Client: The target is a TerD domain-containing protein: MSVNLQKGQKISLDKEAGGGLSRVTMGLGWDAIKSKGFFGFGGGKSEAVDLDASVVMFDESNRPMDVVWFRQLKSRDGSISHSGDNRTGAGDGDDEQISVDLNAVPANVKALVFTVNSFTGQNFSTVENAYCRLINAANQQEVARFNLSVTGSHSAQIMAKLYRHNGEWKMHAIGENGTGRTFDDLMPQITVHL

The starting nanobody, numbered sequentially: QVQLVESGGGSVQAGGSLRLSCAASGNTSNIYVMGWFRQGPGKEREGVASIFKNSGITYYTDSVKGRFTISQDNAKNTIYLQMNSLKPEDTAMYFCAGEDVEKPTYSRGFHFHYWGRGTQVTVSS

Predicted starting complex, target first:
Amino acid sequence: MSVNLQKGQKISLDKEAGGGLSRVTMGLGWDAIKSKGFFGFGGGKSEAVDLDASVVMFDESNRPMDVVWFRQLKSRDGSISHSGDNRTGAGDGDDEQISVDLNAVPANVKALVFTVNSFTGQNFSTVENAYCRLINAANQQEVARFNLSVTGSHSAQIMAKLYRHNGEWKMHAIGENGTGRTFDDLMPQITVHL
Amino acid sequence: QVQLVESGGGSVQAGGSLRLSCAASGNTSNIYVMGWFRQGPGKEREGVASIFKNSGITYYTDSVKGRFTISQDNAKNTIYLQMNSLKPEDTAMYFCAGEDVEKPTYSRGFHFHYWGRGTQVTVSS
């Protein structure tokens, strides 16, 4: 049974998955907004929106170590991979996925911060039904879901953090809107949550 | 308008060291990643190292890992390449490059928009 996360909520991944969690997938999904002005006439044409998911890896001293994003689909240590799939918002399911082998993440990595942004500069006014979710890769069951608040003036969001605490992995639903075209533009906001 | 100016090139014997600098001037506020490229005789230009402005995350091509170190001084808008244990195959023209976040290009590779004129590095046997 999936946990519906509220902004600011923190959960233990092992407890919510029933123990033994080793491989997870963070899925990002959204729909393109069709024109919603005058329905039925002059509207209804969707704009293509291409959002990019990233994850930044941080060490115990909160220093960035590596990033997985559309220009680097695998972490250098091999523990994290980006699917690169993008279904252009036309169907169901995740539009992008980032897979994490929690047991392979180096011991000195304390946090993984997941962000989304539009590299082309589009804002969230053209996006609806945005979410991130965490999937147990062993059985494909959704462990947690965080429905993102769509605020049309922003082009990026710091979605969630996976982090080590007292020997276990936890998830923090952040949901903080931002502006920027890459994960690197968001670094000042990201570091507030470390 | 952005200008990138490399310095620190020269001739050195194998096993030696050089430190390259690249100073950026002009409207540099949108440059989010800078890097070093090189072009050897009869070869295509290849990436050597890069560094992100805010995160400081670095990347290196395999042939220079452990020998070369990229660093930055953001107060001076300058990046450096410390090159140790130089080999004759490191002989190349070295170029500084930068990518501007405001020039939207959606692709898997970096599309560096600004380039310096290069500085020659020659490593003799």
């Amino acid at each position: 049974m999936s946990v519906n996360l509220q902004k600011g909520q923190k959960i233990s991944l092992d407890k919510e998955a029933g123990g033994g969690l080793s491989r997870v997938t963070m899925g990002l999904g959204w729909d393109a907004i069709k024109s919603k002005g005058f329905f039925g006439f002059g509207g209804g044409k969707s704009e293509a929106v291409d959002l990019d998911a990233s994850v930044v890896m941080f060490d115990e001293s909160n220093r960035p170590m590596d990033v997985v994003w559309f220009r680097q689909l695998k972490s250098r240590d091999g523990s994290i991979s980006h699917s690169g799939d993008n279904r252009t918002g036309a169907g169901d399911g995740d539009d992008e996925q980032i897979s994490v082998d929690l047991n392979a993440v180096p011991a000195n990595v304390k946090a993984l911060v997941f962000t989304v942004n539009s590299f082309t500069g589009q804002n969230f006014s053209t996006v609806e039904n945005a979410y991130c979710r965490l999937i147990n890769a062993a059985n494909q069951q959704e462990v947690a879901r965080f429905n993102l608040s769509v605020t049309g003036s922003h082009s990026a969001q710091i979605m969630a953090k996976l982090y080590r605490h007292n020997g276990e992995w936890k998830m923090h639903a952040i949901g903080e809107n931002g502006t920027g075209r890459t994960f690197d533009d968001l670094m000042p906001q990201i570091t507030v949550h470390l | 308008q952005v200008q990138l100016v490399e310095s620190g090139g020269g001739s050195v014997q194998a096993g030696g060291s050089l430190r390259l600098s690249c100073a950026a001037s002009g409207n540099t506020s949108n440059i989010y990643v800078m890097g070093w490229f090189r072009q050897g005789p009869g070869k295509e230009r290849e990436g050597v190292a890069s560094i992100f402005k805010n995160s400081g995350i670095t990347y290196y091509t395999d042939s220079v890992k452990g020998r070369f170190t990229i660093s930055q001084d953001n107060a001076k808008n300058t990046i450096y390449l410390q090159m140790n244990s130089l080999k004759p195959e490191d002989t190349a023209m070295y170029f500084c490059a930068g990518e501007d976040v405001e020039k939207p290009t959606y692709s898997r590779g970096f599309h560096f928009h600004y380039w310096g004129r290069g500085t020659q590095v020659t490593v003799s046997s």

Consultant: Every structure and outcome here is computed, not measured.

Client: The first round changes the binder with Y59D in CDR2 and S107E in CDR3. What happens?

Consultant: Predicted affinity is about unchanged, so neither is kept. Tyr59 hydrogen-bonds to target Asp66 and Gln72; aspartate trades those bonds for a salt bridge to target Arg76, which may compensate. Position 107 only grazes the target either way.

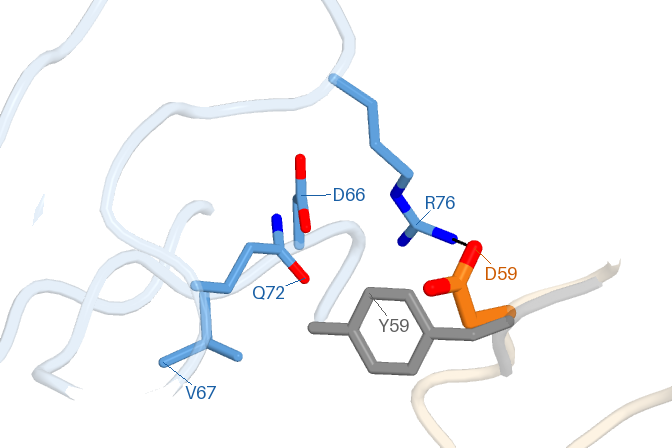
Y59D with target Asp66, Val67, Gln72 and Arg76; old side chains are gray, new ones orange and target residues blue. Here and below, any dashes link polar atoms that lie close in one sampled model; the description keeps to bonds found in a majority of the models.

Client: What about R108P and F110R in CDR3?

Consultant: They are predicted to be harmless but no gain, and are dropped. Pro108 still touches target Leu73 but loses arginine's bond to the Phe70 backbone. Arg110 exchanges packing against target Trp69 and Arg71 for a hydrogen bond to Gln72.

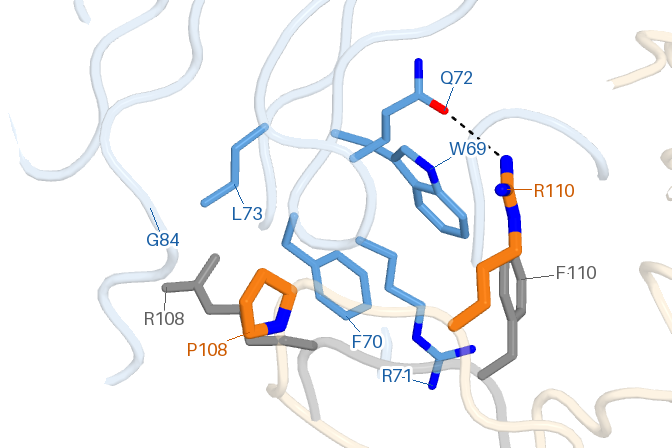
R108P and F110R near target Trp69, Phe70, Arg71, Gln72 and Leu73.

Client: And Y106Q with F110N?

Consultant: Predicted affinity holds level, and the starting design stays. Tyr106 bonds to target Asp50 and Asp52 and rests against Phe70 and Phe119, whereas neither new amide keeps a steady contact. New bonds from binder Tyr59 to target Val67 and binder His111 to target Arg71 may offset the losses.

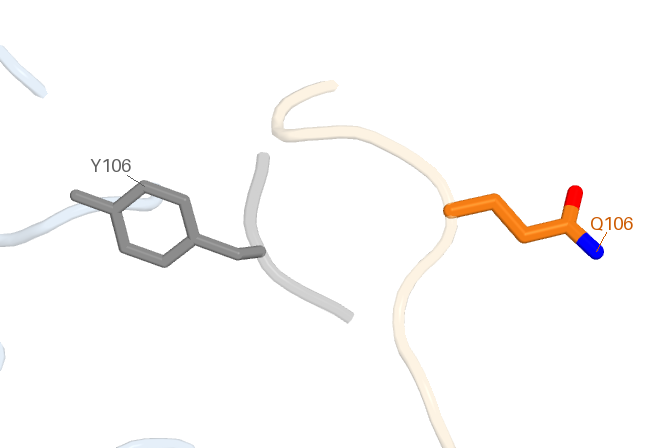
Y106Q, with the old binder overlaid on the new pose and no target residue near enough to draw.

Client: Next, Y32D in CDR1 with F52R in CDR2?

Consultant: This is expected to be a much weaker binder, with no reliable docking, so it is discarded. Tyr32 bonds to target Arg71, and Phe52 lies against target Trp69, Phe183 and Asp184. Burying a charge beside those rings could be costly, but either change may be responsible.

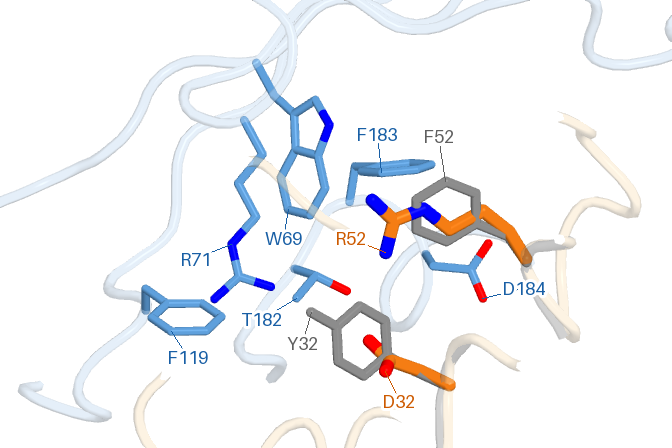
F52R and Y32D overlaid on the earlier pose, near target Trp69, Arg71, Phe183 and Asp184.

Client: How do E99F and S107G, both in CDR3, fare?

Consultant: They are predicted to destabilize the complex severely and are set aside. Phenylalanine cannot keep Glu99's salt bridge to target Arg71, and glycine may loosen the loop. With the binding mode uncertain, the cause is too.

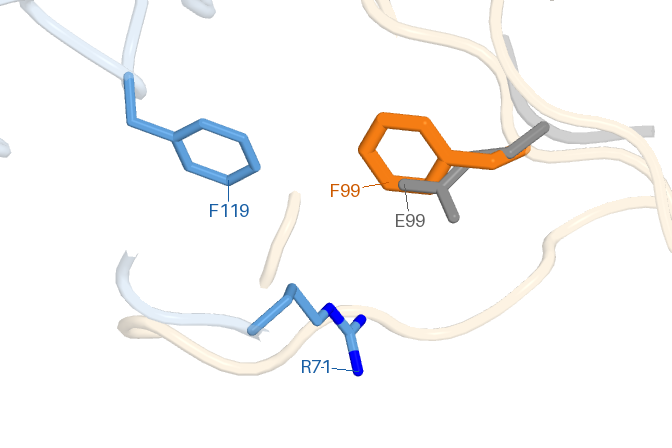
E99F near target Arg71 and Phe119.

Client: What of I57R in CDR2 with F110E?

Consultant: The pair is predicted to be very harmful, leaves no trustworthy pose and is not kept. Ile57 nestles against target Pro64 through Val67, where a long, charged chain may fit badly. Position 110 has tolerated other replacements, which casts suspicion on Arg57 without clearing glutamate.

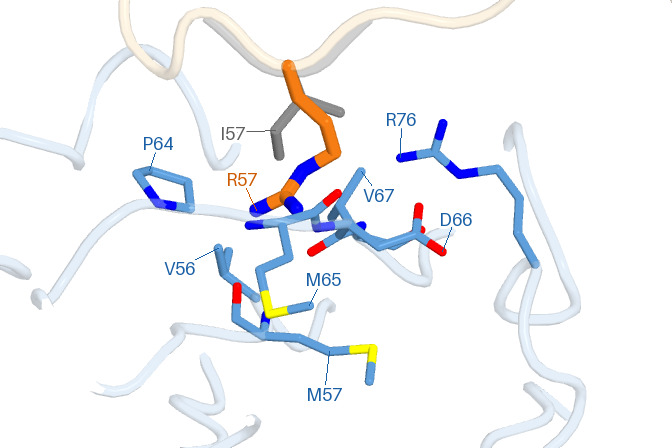
I57R overlaid on the earlier pose, near target Pro64, Met65, Asp66 and Val67.

Client: And I57Y with Y106N?

Consultant: It is a far poorer predicted binder, again without a dependable placement, so the starting design remains. Tyrosine may crowd the target surface around Pro64. Asparagine also removes the ring at 106, though a variant with glutamine there held level.

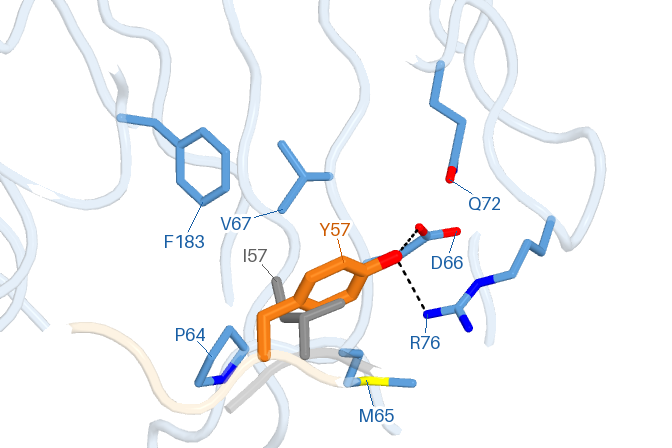
I57Y near target Pro64, Met65, Asp66, Val67 and Phe183.

Client: What comes of F52V and E99I?

Consultant: Predicted affinity is far lower, the pose is unresolved, and both are dropped. Valine may be too short to reach target Trp69 and Phe183, while isoleucine puts a bulky hydrocarbon where glutamate paired with target Arg71. Their effects cannot be separated.

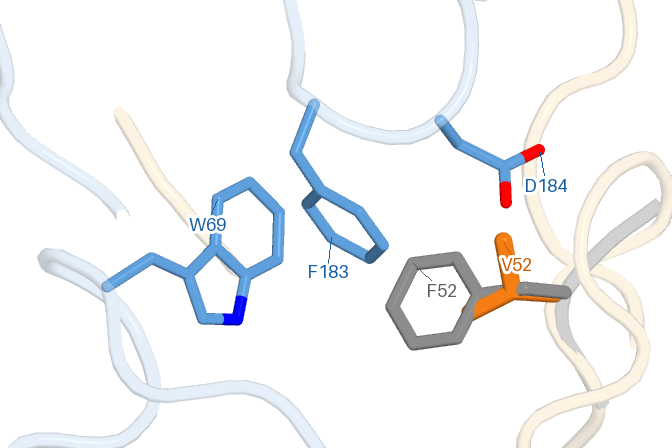
F52V overlaid on the earlier pose, with target Trp69, Phe183 and Asp184.

Client: Now T105V and G109E in CDR3?

Consultant: Together they are predicted to stabilize the complex, giving a new working design. Val105 keeps threonine's backbone bond to target Arg71. Glu109 loses glycine's, but binder Ser107 gains one. The loop may settle more favorably, though these contacts do not clearly explain the gain.

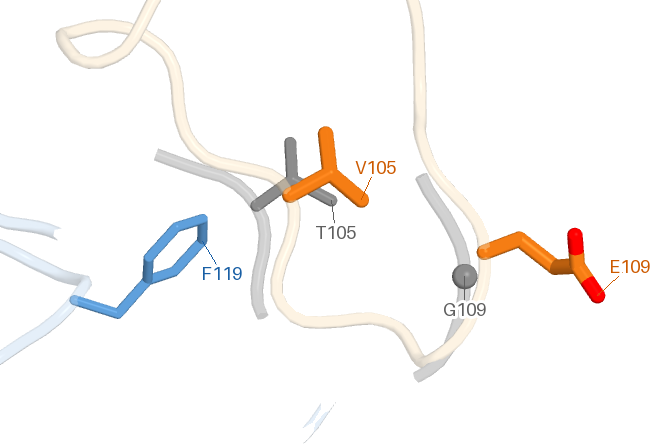
T105V and G109E, with target Phe119.

Client: On that design, E102D and S107Y?

Consultant: A weaker binder is expected, so neither carries forward. Asp102 preserves glutamate's salt bridge to target Arg181. However, binder positions 105 and 107 lose their backbone bonds to target Arg71, and Tyr106 lets go of target Asp52. The bulkier Tyr107 may displace the loop.

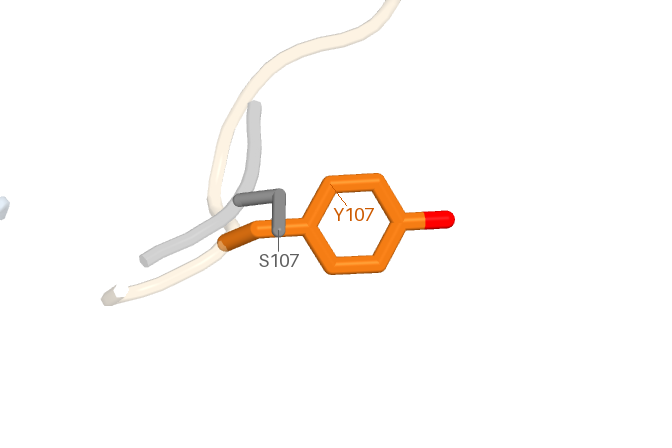
S107Y, with no target residue close enough to draw.

Client: What about F52L with P104L in CDR3?

Consultant: Predicted affinity is higher, and both join the working design. Leu52 still covers target Trp69 and Phe183, while binder Ile57 now reaches Phe183 too. Pro104 touched only target Phe119; leucine adds Phe70 and Arg181. Broader hydrophobic packing plausibly outweighs losses such as binder Tyr106's bond to target Asp52.

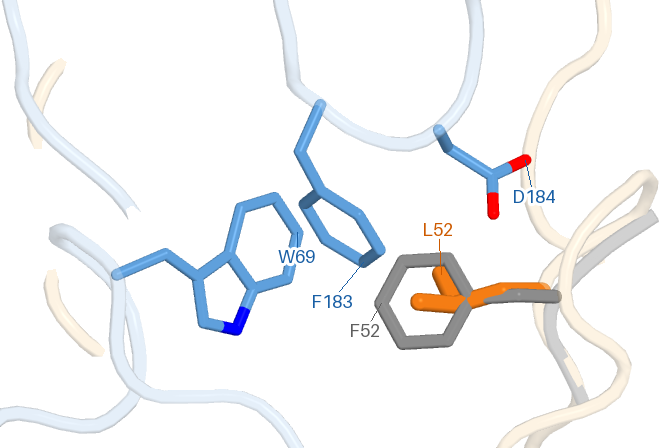
F52L with target Trp69, Phe183 and Asp184.

Client: And S55D in CDR2 with E99L?

Consultant: These are predicted to be strongly harmful, with no credible docking, and are discarded. Ser55 bonds to target Asp184, which would probably repel an aspartate. Leu99 is another large hydrophobic replacement for the partner of target Arg71, so both are suspect.

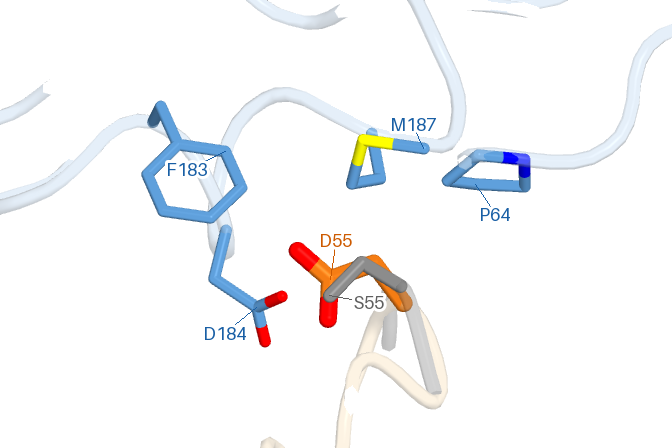
S55D overlaid on the earlier pose, near target Pro64, Phe183, Asp184 and Met187.

Client: How about E99G and R108L?

Consultant: They are predicted to be harmless, without improving matters, so the working design stands. Gly99 loses the bridge to target Arg71, while Leu108 trades a hydrogen bond for packing against target Trp69, Phe70 and Arg71. Binder Asp100 and Lys103 gain bridges to target Arg181 and Asp50, respectively. Glu99's bridge is thus dispensable here, so its loss alone may not explain the earlier setbacks.

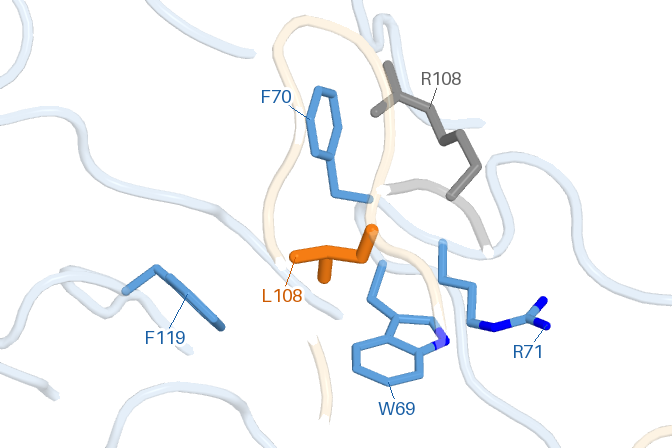
R108L, with the old binder overlaid on the new pose, near target Trp69, Phe70, Arg71 and Phe119.

Client: Then Y106K and H113N in CDR3?

Consultant: This is a better predicted binder and becomes the working design. Like tyrosine, Lys106 lies against target Phe70 and Phe119, but its charged tip adds salt bridges to Asp50 and Asp52. Position 113 makes no lasting contact before or after, so lysine is the likelier contributor, though it is not tested alone.

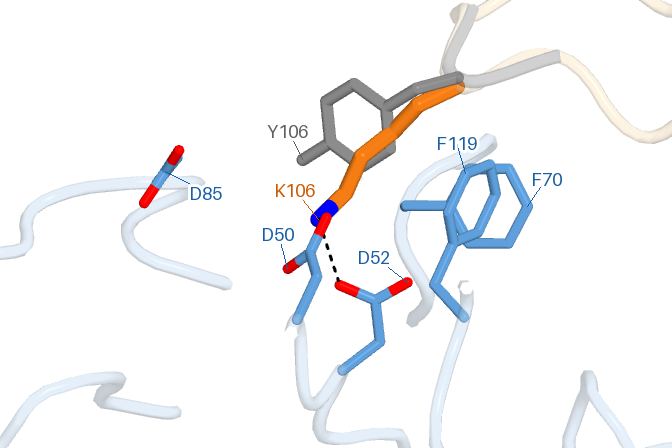
Y106K with target Asp50, Asp52, Phe70, Asp85 and Phe119.

Client: What do Y59G and E102I do?

Consultant: They are predicted to destabilize the complex and are left out. Glycine gives up Tyr59's current hydrogen bonds to target Trp69 and Gln72 and merely brushes Arg76. Ile102 replaces the salt bridge to target Arg181 with a backbone bond. Either polar loss could matter.

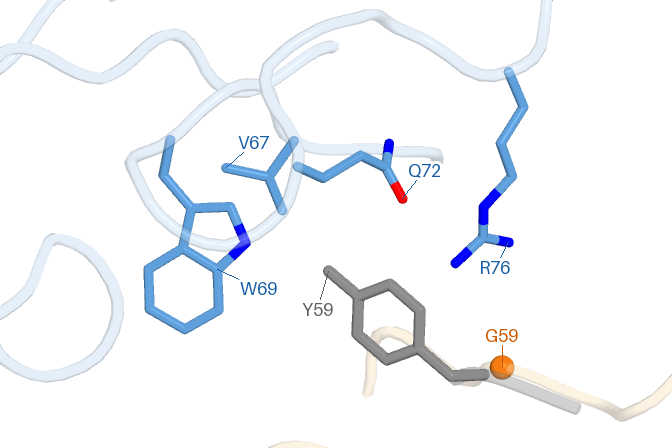
Y59G near target Val67, Trp69, Gln72 and Arg76.

Client: And Y59F with L104Y?

Consultant: Predicted affinity is much lower, so both are dropped. Lacking the hydroxyl, Phe59 loses the bonds to target Trp69 and Gln72 and hardly makes contact. Tyr104 keeps leucine's packing and adds a bond to the target Arg181 backbone. That points toward position 59, though the contacts do not explain so large a drop.

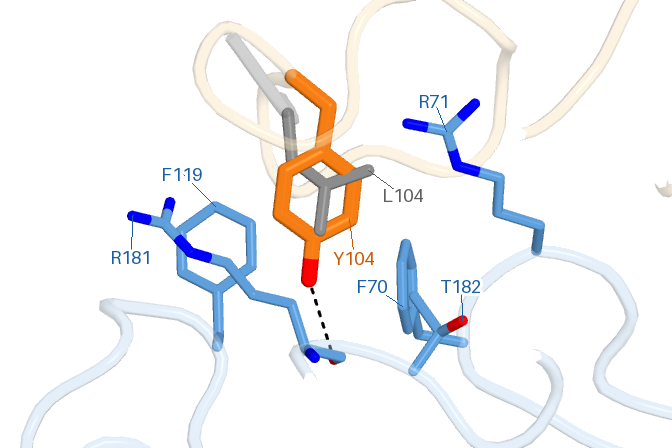
L104Y with target Phe70, Arg71, Phe119, Arg181 and Thr182.

Client: Which design is best overall?

Consultant: The one carrying F52L, P104L, T105V, Y106K, G109E and H113N. It is expected to be a much stronger binder than the start, with a confidently modelled interface: QVQLVESGGGSVQAGGSLRLSCAASGNTSNIYVMGWFRQGPGKEREGVASILKNSGITYYTDSVKGRFTISQDNAKNTIYLQMNSLKPEDTAMYFCAGEDVEKLVKSREFHFNYWGRGTQVTVSS

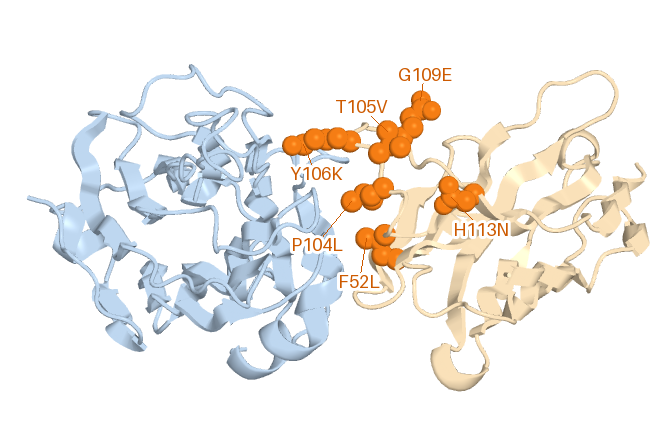
The final complex, with the target pale blue, the binder pale orange and changed side chains as orange spheres.

Client: So what does this target want?

Consultant: The predictions favor moderately sized hydrophobic side chains in CDR2: Leu52 against target Trp69 and Phe183, and Ile57 against Pro64 and Val67. Alongside them, binder Asn54 and Ser55 bond to target Asp184, and Tyr59 supplies a hydroxyl for target Trp69 and Gln72.

In CDR3, they favor leucine at 104 against target Phe70 and Phe119, lysine at 106 for target Asp50 and Asp52, and acids at 99 and 102 facing target Arg71 and Arg181. The loop's backbone holds Arg71, while binder positions 108 and 110 appear more forgiving.

They disfavor large hydrophobic residues at 99, arginine at 52, arginine or tyrosine at 57, aspartate at 55, tyrosine at 107, and glycine or phenylalanine at 59. Because the changes come in pairs, each single-position preference remains an inference.